# Side-chain changes in a minibinder against a DjlA N-terminal domain-containing protein

The binder covers a mostly helical surface of the target, a co-chaperone DjlA N-terminal domain-containing protein from unclassified Acidobacteriota. This surface runs from a methionine- and isoleucine-rich patch, along a glycine-rich helix face, to an aspartate. The 80-residue binder lays its first helix across it.

Target sequence: MASTRKKNTTRRATSAGRGARPRVLTVDQAIIAVLIGSMMANDHVSAEESERAHHVTWSMRRFRRRSGDTVGRLIGRVRERIVVEGPAAVVQQASKVIPAAMRPSVLAVAADLVLVDGTLQRQERQFLSELARQLKIAPALALQILKIVAIKNAI

Starting binder: MSKELYGFLLITARLQYLAYRYSIKKYKKMIRRYRRSRRSGRSRRKIRRLKRKIRRARREARKSRREVRMLERELRRLRR

Here is the predicted structure of the unmutated complex.
């Protein structure tokens, strides 16, 4: 079935063409991508954690007036990008798109999601450190944000 | 497919399910407001539109819930 594989190769080449220079994420897509990426840093994903992430998403001023249909579609578009490019690449692109004024808030929300159990595992710490670096947040400020969120989530 | 990919898909399916459930709740609240504040042809037309949105959101929520169940099974197999 060499011709079938050739068709699949041609289809991959078309997808690679679109993926070689992906379109710029919107700010909304970028924020959602960071939130999804934060949840992926957790080795364990429960329905309870997903409900918490849902509430966190809708508590943000940016999203609280949005319909669930709009947010559901945003999640779908981000999922498509992550499946093709991988979560690390999409989070890196998202970090470039997020406006500087929002970046400390985004780190705080990501930390809130990661620290859901009141503990910070090695993979979660590595994710938050890399996210802070990509967002170009001053290290002292990033540490303060993570510390305050950990204090808040301990109880 | 890797455990990581299945975990990602499960997360997104659950979040989509919750997002569509949230839409249904909000549309129902809007319908109640239209019924209380004013009874006009405009209000009836808006209510019909909201009911159509609820039906679509229910379909999407059921689809997402089926995906959640399938992905939970697949992830459980990979953790065996």
């Amino acid at each position: 079935m060499a011709s079938t594989r050739k068709k699949n190769t041609t289809r991959r080449a078309t997808s690679a063409g679109r993926g070689a220079r992906p379109r710029v994420l919107t700010v909304d897509q970028a924020i959602i991508a960071v939130l999804i990426g934060s949840m992926m840093a957790n080795d364990h994903v429960s329905a309870e954690e997903s409900e918490r992430a849902h509430h966190v998403t809708w508590s943000m001023r940016r999203f609280r007036r949005r319909s669930g249909d709009t947010v559901g579609r945003l999640i779908g578009r981000v999922r498509e990008r992550i499946v093709v490019e991988g979560p690390a690449a999409v989070v890196q692109q998202a970090s470039k798109v997020i406006p500087a004024a929002m970046r400390p808030s985004v780190l705080a929300v990501a930390a809130d999601l990661v620290l859901v159990d009141g503990t910070l595992q090695r993979q979660e710490r590595q994710f938050l450190s890399e996210l802070a670096r990509q967002l170009k947040i001053a290290p002292a400020l990033a540490l303060q944000i993570l510390k305050i969120v950990a204090i808040k989530n301990a109880i | 497919m890797s455990k990581e990919l299945y975990g990602f898909l499960l997360i997104t399916a659950r979040l989509q399910y919750l997002a569509y459930r949230y839409s249904i709740k909000k549309y129902k609240k809007m319908i109640r407001r239209y019924r209380r504040s004013r009874r006009s042809g405009r209000s009836r037309r808006k209510i019909r539109r909201l009911k159509r949105k609820i039906r679509r959101a229910r379909r999407e929520a059921r689809k997402s819930r089926r995906e959640v169940r399938m992905l939970e099974r697949e992830l459980r197999r990979l953790r065996r």

All structures and outcomes here are computed predictions, and none has been measured. Each candidate modifies the working design, the best so far, which stays the same unless a change is carried forward. Changed residues are always the binder's, and their contact partners are the target's.

(1) The first candidate has asparagine in place of Ala57, a second-helix residue that grazes target Asp69. The change is predicted to be neutral. Asn57 hydrogen-bonds to Asp69, perhaps adding little because binder Ser23 and Tyr27 already engage that aspartate.

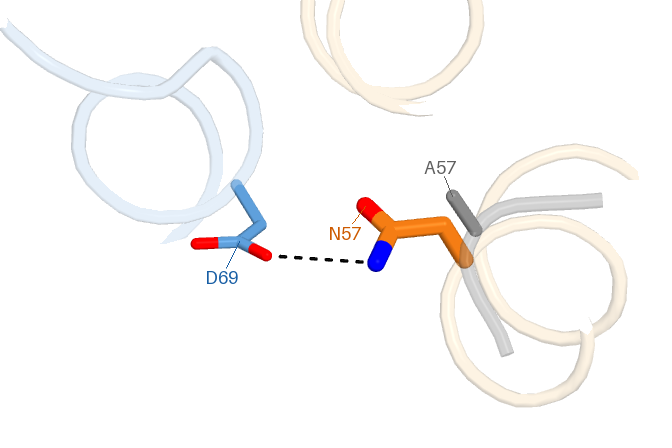
Asparagine (orange) in place of Ala57 (gray), with target Asp69 (blue). Here and below, any dashes link polar atoms that lie close in one sampled model; the text counts only contacts that most of the models share.

(2) Threonine stands in place of Ser23, which hydrogen-bonds to the backbone of target Gly68 and Asp69 and to the Asp69 side chain. The predicted effect is deleterious. Thr23 keeps only the Gly68 bond, suggesting that its extra methyl group disturbs a close fit.

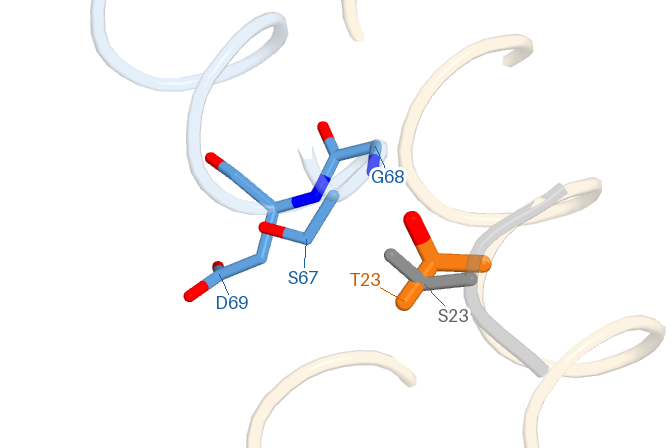
Threonine in place of Ser23, with target Ser67, Gly68 and Asp69.

(3) Tryptophan in place of Ser23, the partner of target Gly68 and Asp69, is predicted to be strongly deleterious. The ring lies along target Arg66 to Gly68, and Trp23 bonds to the Arg66 backbone, apparently a poor exchange for serine's hydrogen bonds.

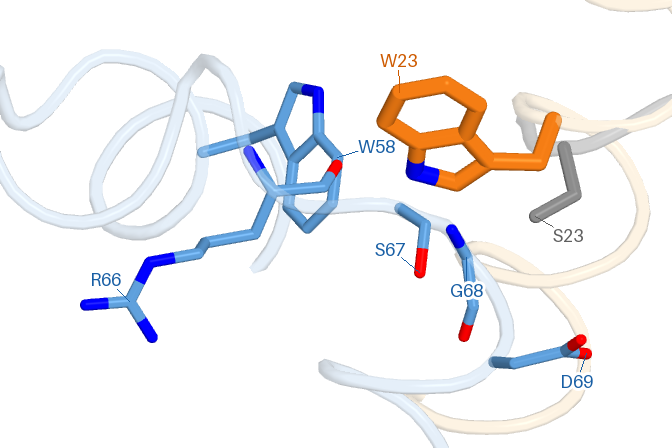
Tryptophan in place of Ser23, with target Trp58 and Arg66 to Asp69.

(4) Tryptophan in place of Ser23 now accompanies leucine in place of Gln16, which touches target Ile75 and hydrogen-bonds to Gly72 and Arg79. The pair is predicted to be deleterious. Leu16 rests on Gly72 and Ile75, while Trp23 reaches Trp58. The penalty is smaller than with tryptophan alone, so leucine may partly compensate.

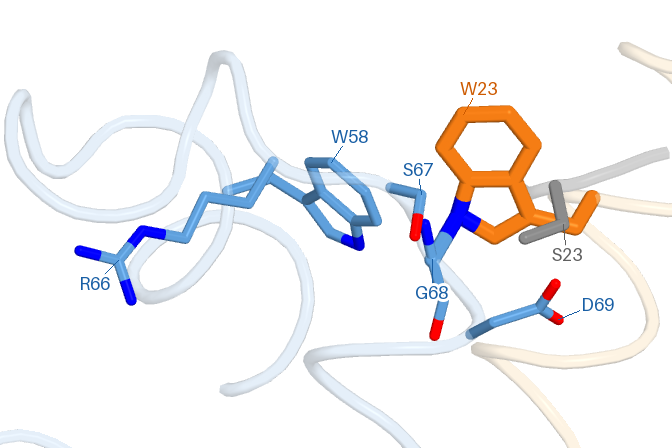
Tryptophan in place of Ser23 in the paired change, with target Trp58, Ser67 and Gly68.

(5) This candidate carries tyrosine in place of Arg14, which bonds to the backbone of target Val45 and Ser46 and lies against Ala47 and Ser50. A strongly deleterious effect is predicted. Tyr14 still meets Ala47 and Ser50 but loses the loop bonds, for which arginine's long, flexible donor is probably better suited.

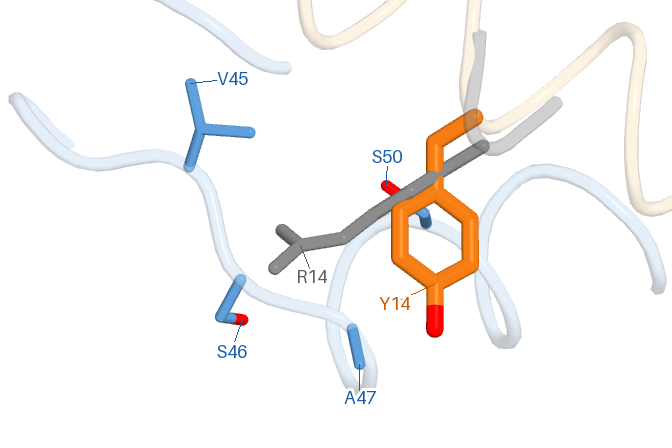
Tyrosine in place of Arg14, with target Val45, Ser46, Ala47 and Ser50.

(6) Asparagine in place of Tyr20, which covers target Asp69 and Gly72, is predicted to be deleterious. Asn20 hardly reaches the target, and binder Tyr27 loses its bond to Asp69. A broad ring likely fits the flat surface around glycine better.

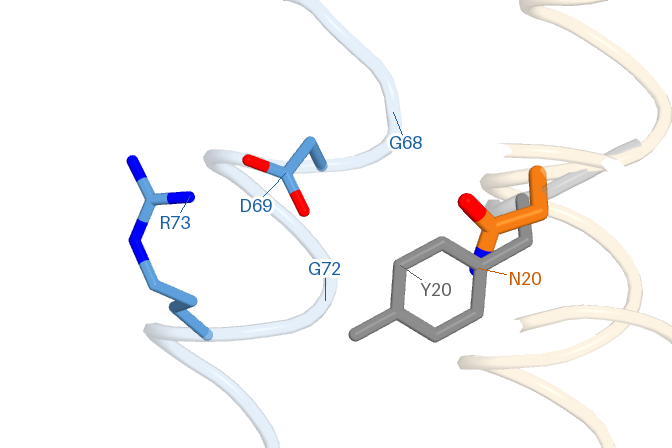
Asparagine in place of Tyr20, with target Gly68, Asp69, Gly72 and Arg73.

(7) Leucine goes in place of Ala19, which sits against target Gly68. The change is predicted to be strongly deleterious. Leu19 additionally reaches His54, Trp58 and Val71, but binder Ile11, Thr12 and Leu15 each lose an original contact. The added bulk may displace the helix.

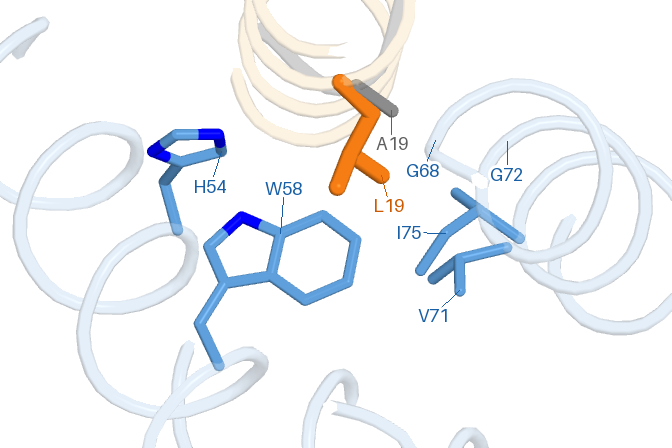
Leucine in place of Ala19, with target His54, Trp58, Gly68 and Val71.

(8) Alanine in place of Leu15, which touches target Ser50, joins serine in place of Ala19, which touches Gly68. Together they are predicted to be strongly deleterious. Ala15 meets Ile75, and Ser19 stays on Gly68. Lost nonpolar bulk or a poorly accommodated hydroxyl could be responsible.

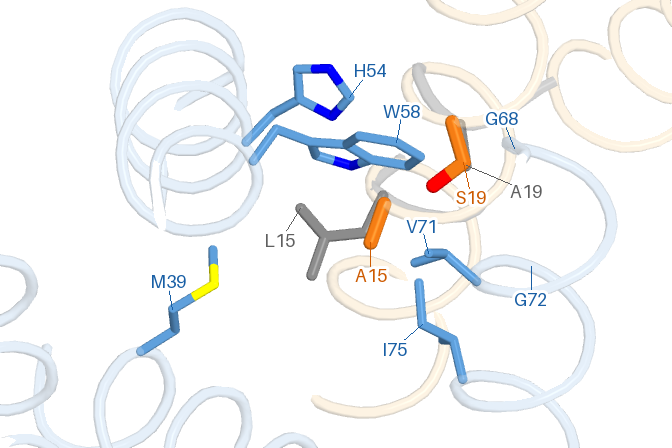
Alanine in place of Leu15 and serine in place of Ala19, with target Met39, Gly68 and Ile75.

(9) Leucine in place of Ala19 returns alongside asparagine in place of Leu18, which lies across target Ser50, Glu51 and His54. The predicted result is strongly deleterious. Asn18 bonds to the Ser50 backbone but leaves Glu51, and Leu19 meets Gly68 and Val71. Leu19 is costly alone, so asparagine's share is unclear.

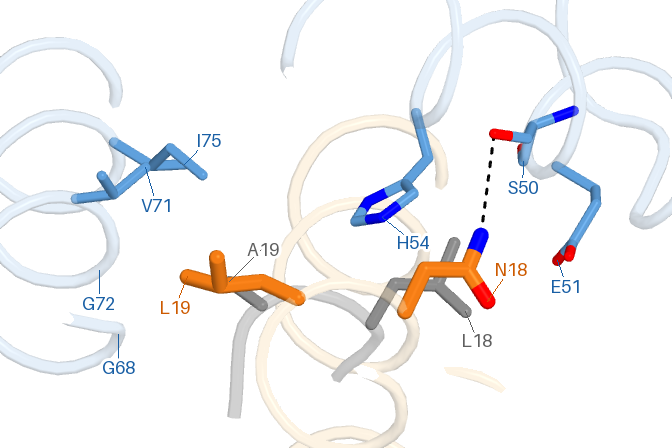
Asparagine in place of Leu18 and leucine in place of Ala19, with target Ser50, His54, Gly68 and Val71.

(10) Aspartate in place of Phe8 comes with phenylalanine in place of Arg14. Phe8 nestles among target Ile36, Met40, Arg79 and Ile82, while Arg14 holds the Val45 loop. This candidate is predicted to be strongly deleterious. The binder docks differently, with Asp8 on Arg133 and Phe14 on Leu143, Leu146 and Lys147. Placing charge at a nonpolar patch while removing the loop bonds plausibly disfavors the original site.

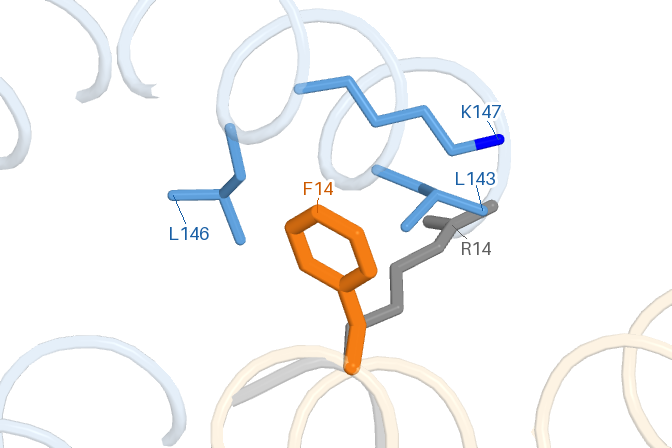
Phenylalanine in place of Arg14, with the old binder laid onto the new pose beside target Leu143, Leu146 and Lys147.

(11) Serine in place of Phe8, at that nonpolar patch, accompanies tyrosine in place of Thr12, which touches target Ile36 and Ile75 and bonds to Arg79. The combination is predicted to be strongly deleterious. Ser8 meets Met40 and Pro87, while Tyr12 extends to Ala33, Val78 and Ile82. Crowding by tyrosine is possible, but neither change is isolated.

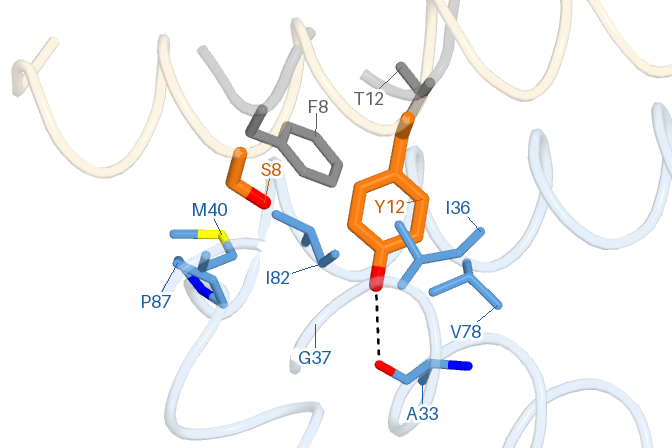
Serine in place of Phe8 and tyrosine in place of Thr12, with target Ala33, Ile36, Met40 and Ile82.

(12) Histidine stands in place of Gln16, the neighbor of target Gly72, Ile75 and Arg79, and threonine in place of Glu67, which skims Arg79. Their predicted effect is strongly deleterious. His16 keeps glutamine's partners and adds a Gly76 backbone bond, while Thr67 makes no lasting contact. Hydrogen bonds lost by binder Thr12 and Tyr27 may outweigh the gains.

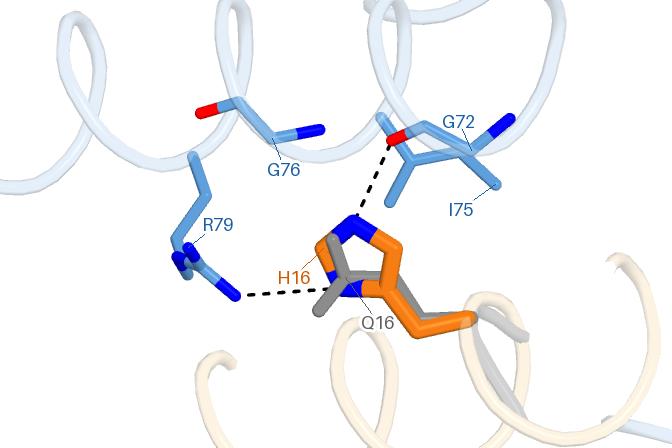
Histidine in place of Gln16, with target Gly72, Ile75, Gly76 and Arg79.

(13) Serine in place of Leu15, which rests on target Ser50, is predicted to be strongly deleterious. Ser15 touches Ile75 instead, as alanine does in candidate 8. The middle of the interface seems to need leucine's nonpolar volume.

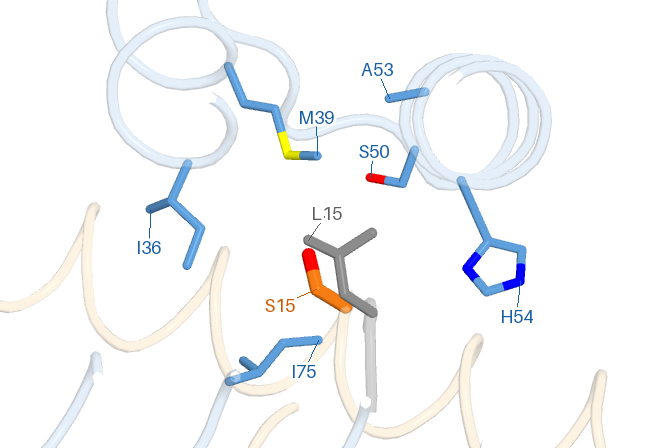
Serine in place of Leu15, with target Met39, Ser50 and Ile75.

(14) Valine goes in place of Gly7, which has no persistent target contact. The change is predicted to be beneficial and is carried forward. Val7 meets target Val45, and binder Glu67 gains a salt bridge to Arg79. Valine probably buries nonpolar surface, and replacing glycine may also steady the helix.

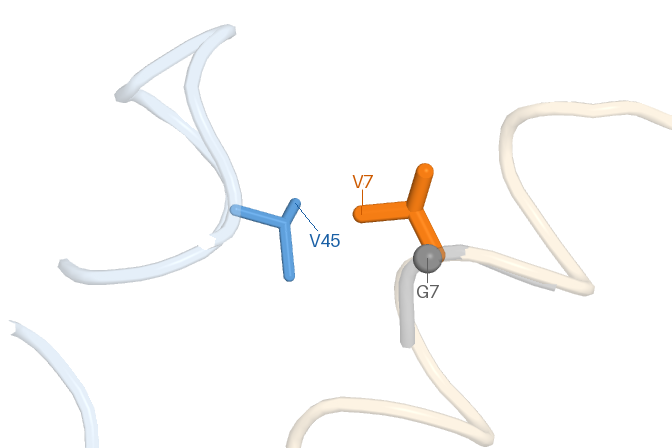
Valine in place of Gly7, with target Val45.

(15) Valine in place of Leu18, which spans target Ser50, Glu51 and His54, is predicted to be strongly deleterious. Val18 keeps those partners, but binder Val7, Leu15 and Tyr22 separate from Val45, Ser50 and Trp58, respectively. The shorter, beta-branched side chain may alter how the helix sits.

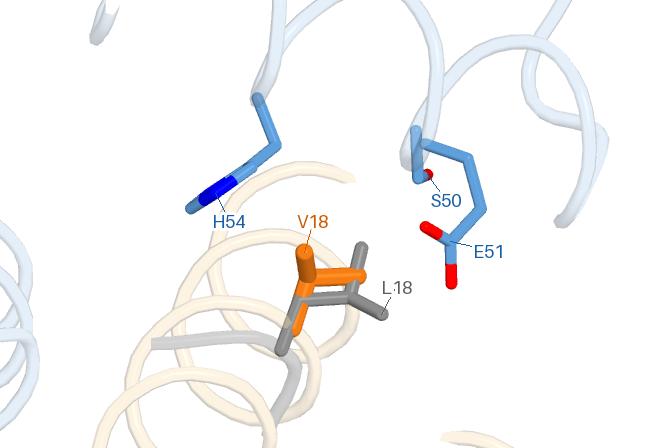
Valine in place of Leu18, with target Ser50, Glu51 and His54.

(16) Methionine in place of Gln16, now contacting target Gly72 and Ile75, joins arginine in place of Tyr22, which lies on His54 and Trp58. The pair is predicted to be beneficial, and both enter the working design. Met16 covers Ile75 and Gly76, while Arg22 keeps tyrosine's partners and adds a hydrogen bond to His54. Either the nonpolar fit or the new bond could contribute.

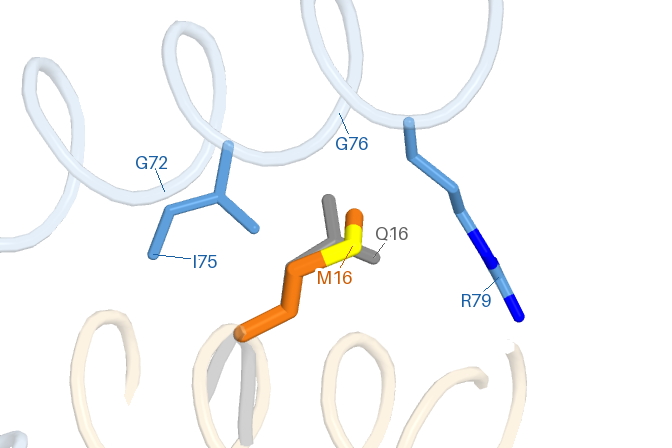
Methionine in place of Gln16, with target Gly72, Ile75, Gly76 and Arg79.

(17) Threonine in place of Glu4, which lacks a stable contact, accompanies alanine in place of Phe8, which fills the patch around target Ile36, Met40 and Ile82. The predicted outcome is neutral. Thr4 brushes Met40 and Pro87, and Ala8 retains only Met40. Binder Leu5 now reaches Ile82, possibly compensating for the missing ring.

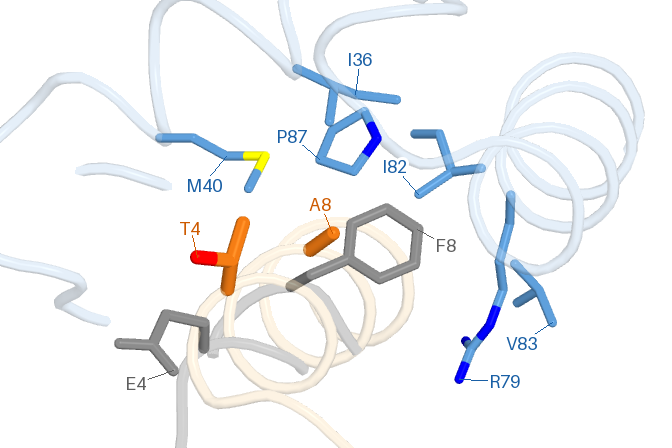
Threonine in place of Glu4 and alanine in place of Phe8, with target Ile36, Met40, Ile82 and Pro87.

(18) Phenylalanine in place of Leu9, whose backbone bonds to target Arg79, comes with serine in place of Met16, which covers Ile75 and Gly76. This candidate is predicted to be neutral. Phe9 lies against Arg79 and Val83, whereas Ser16 scarcely reaches Gly72 and Ile75, so a gain and a loss may cancel.

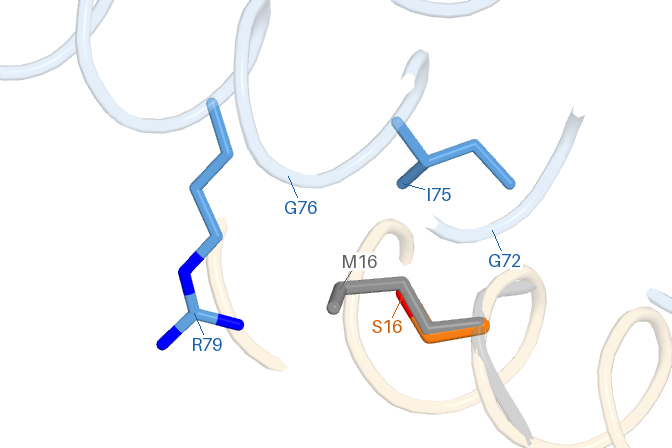
Serine in place of Met16, with target Gly72, Ile75, Gly76 and Arg79.

The best design overall carries valine in place of Gly7, methionine in place of Gln16 and arginine in place of Tyr22. Its interface is predicted with confidence.

Final binder: MSKELYVFLLITARLMYLAYRRSIKKYKKMIRRYRRSRRSGRSRRKIRRLKRKIRRARREARKSRREVRMLERELRRLRR

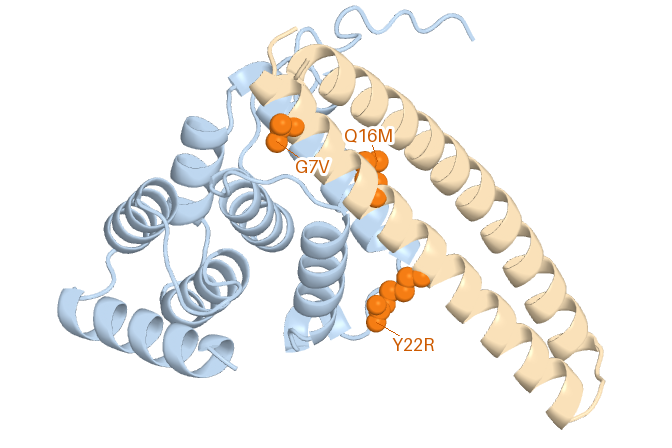
The final complex, with the target pale blue, the binder pale orange and the changed side chains as orange spheres.

For this target, the predictions favor a helix that matches side-chain size to the surface. On the binder, that means valine at 7 against target Val45, leucines at 15 and 18 near target Ser50, and a broad ring at 20. It also means small residues facing target Gly68: alanine at 19 and a hydrogen-bonding serine at 23. Arginine is preferred to tyrosine at 14, although its loop bonds are absent from the final model. Binder Met16 and Arg22 are favored as a pair. Binder Phe8 and Thr12 cover the nonpolar patch, though alanine at 8 is tolerated alongside Thr4.

The predictions disfavor enlarging binder positions 19 or 23, shrinking 15, 18 or 20, and placing an aromatic ring at 14. Added contacts are no guarantee of improvement, particularly when existing ones are lost elsewhere along the helix.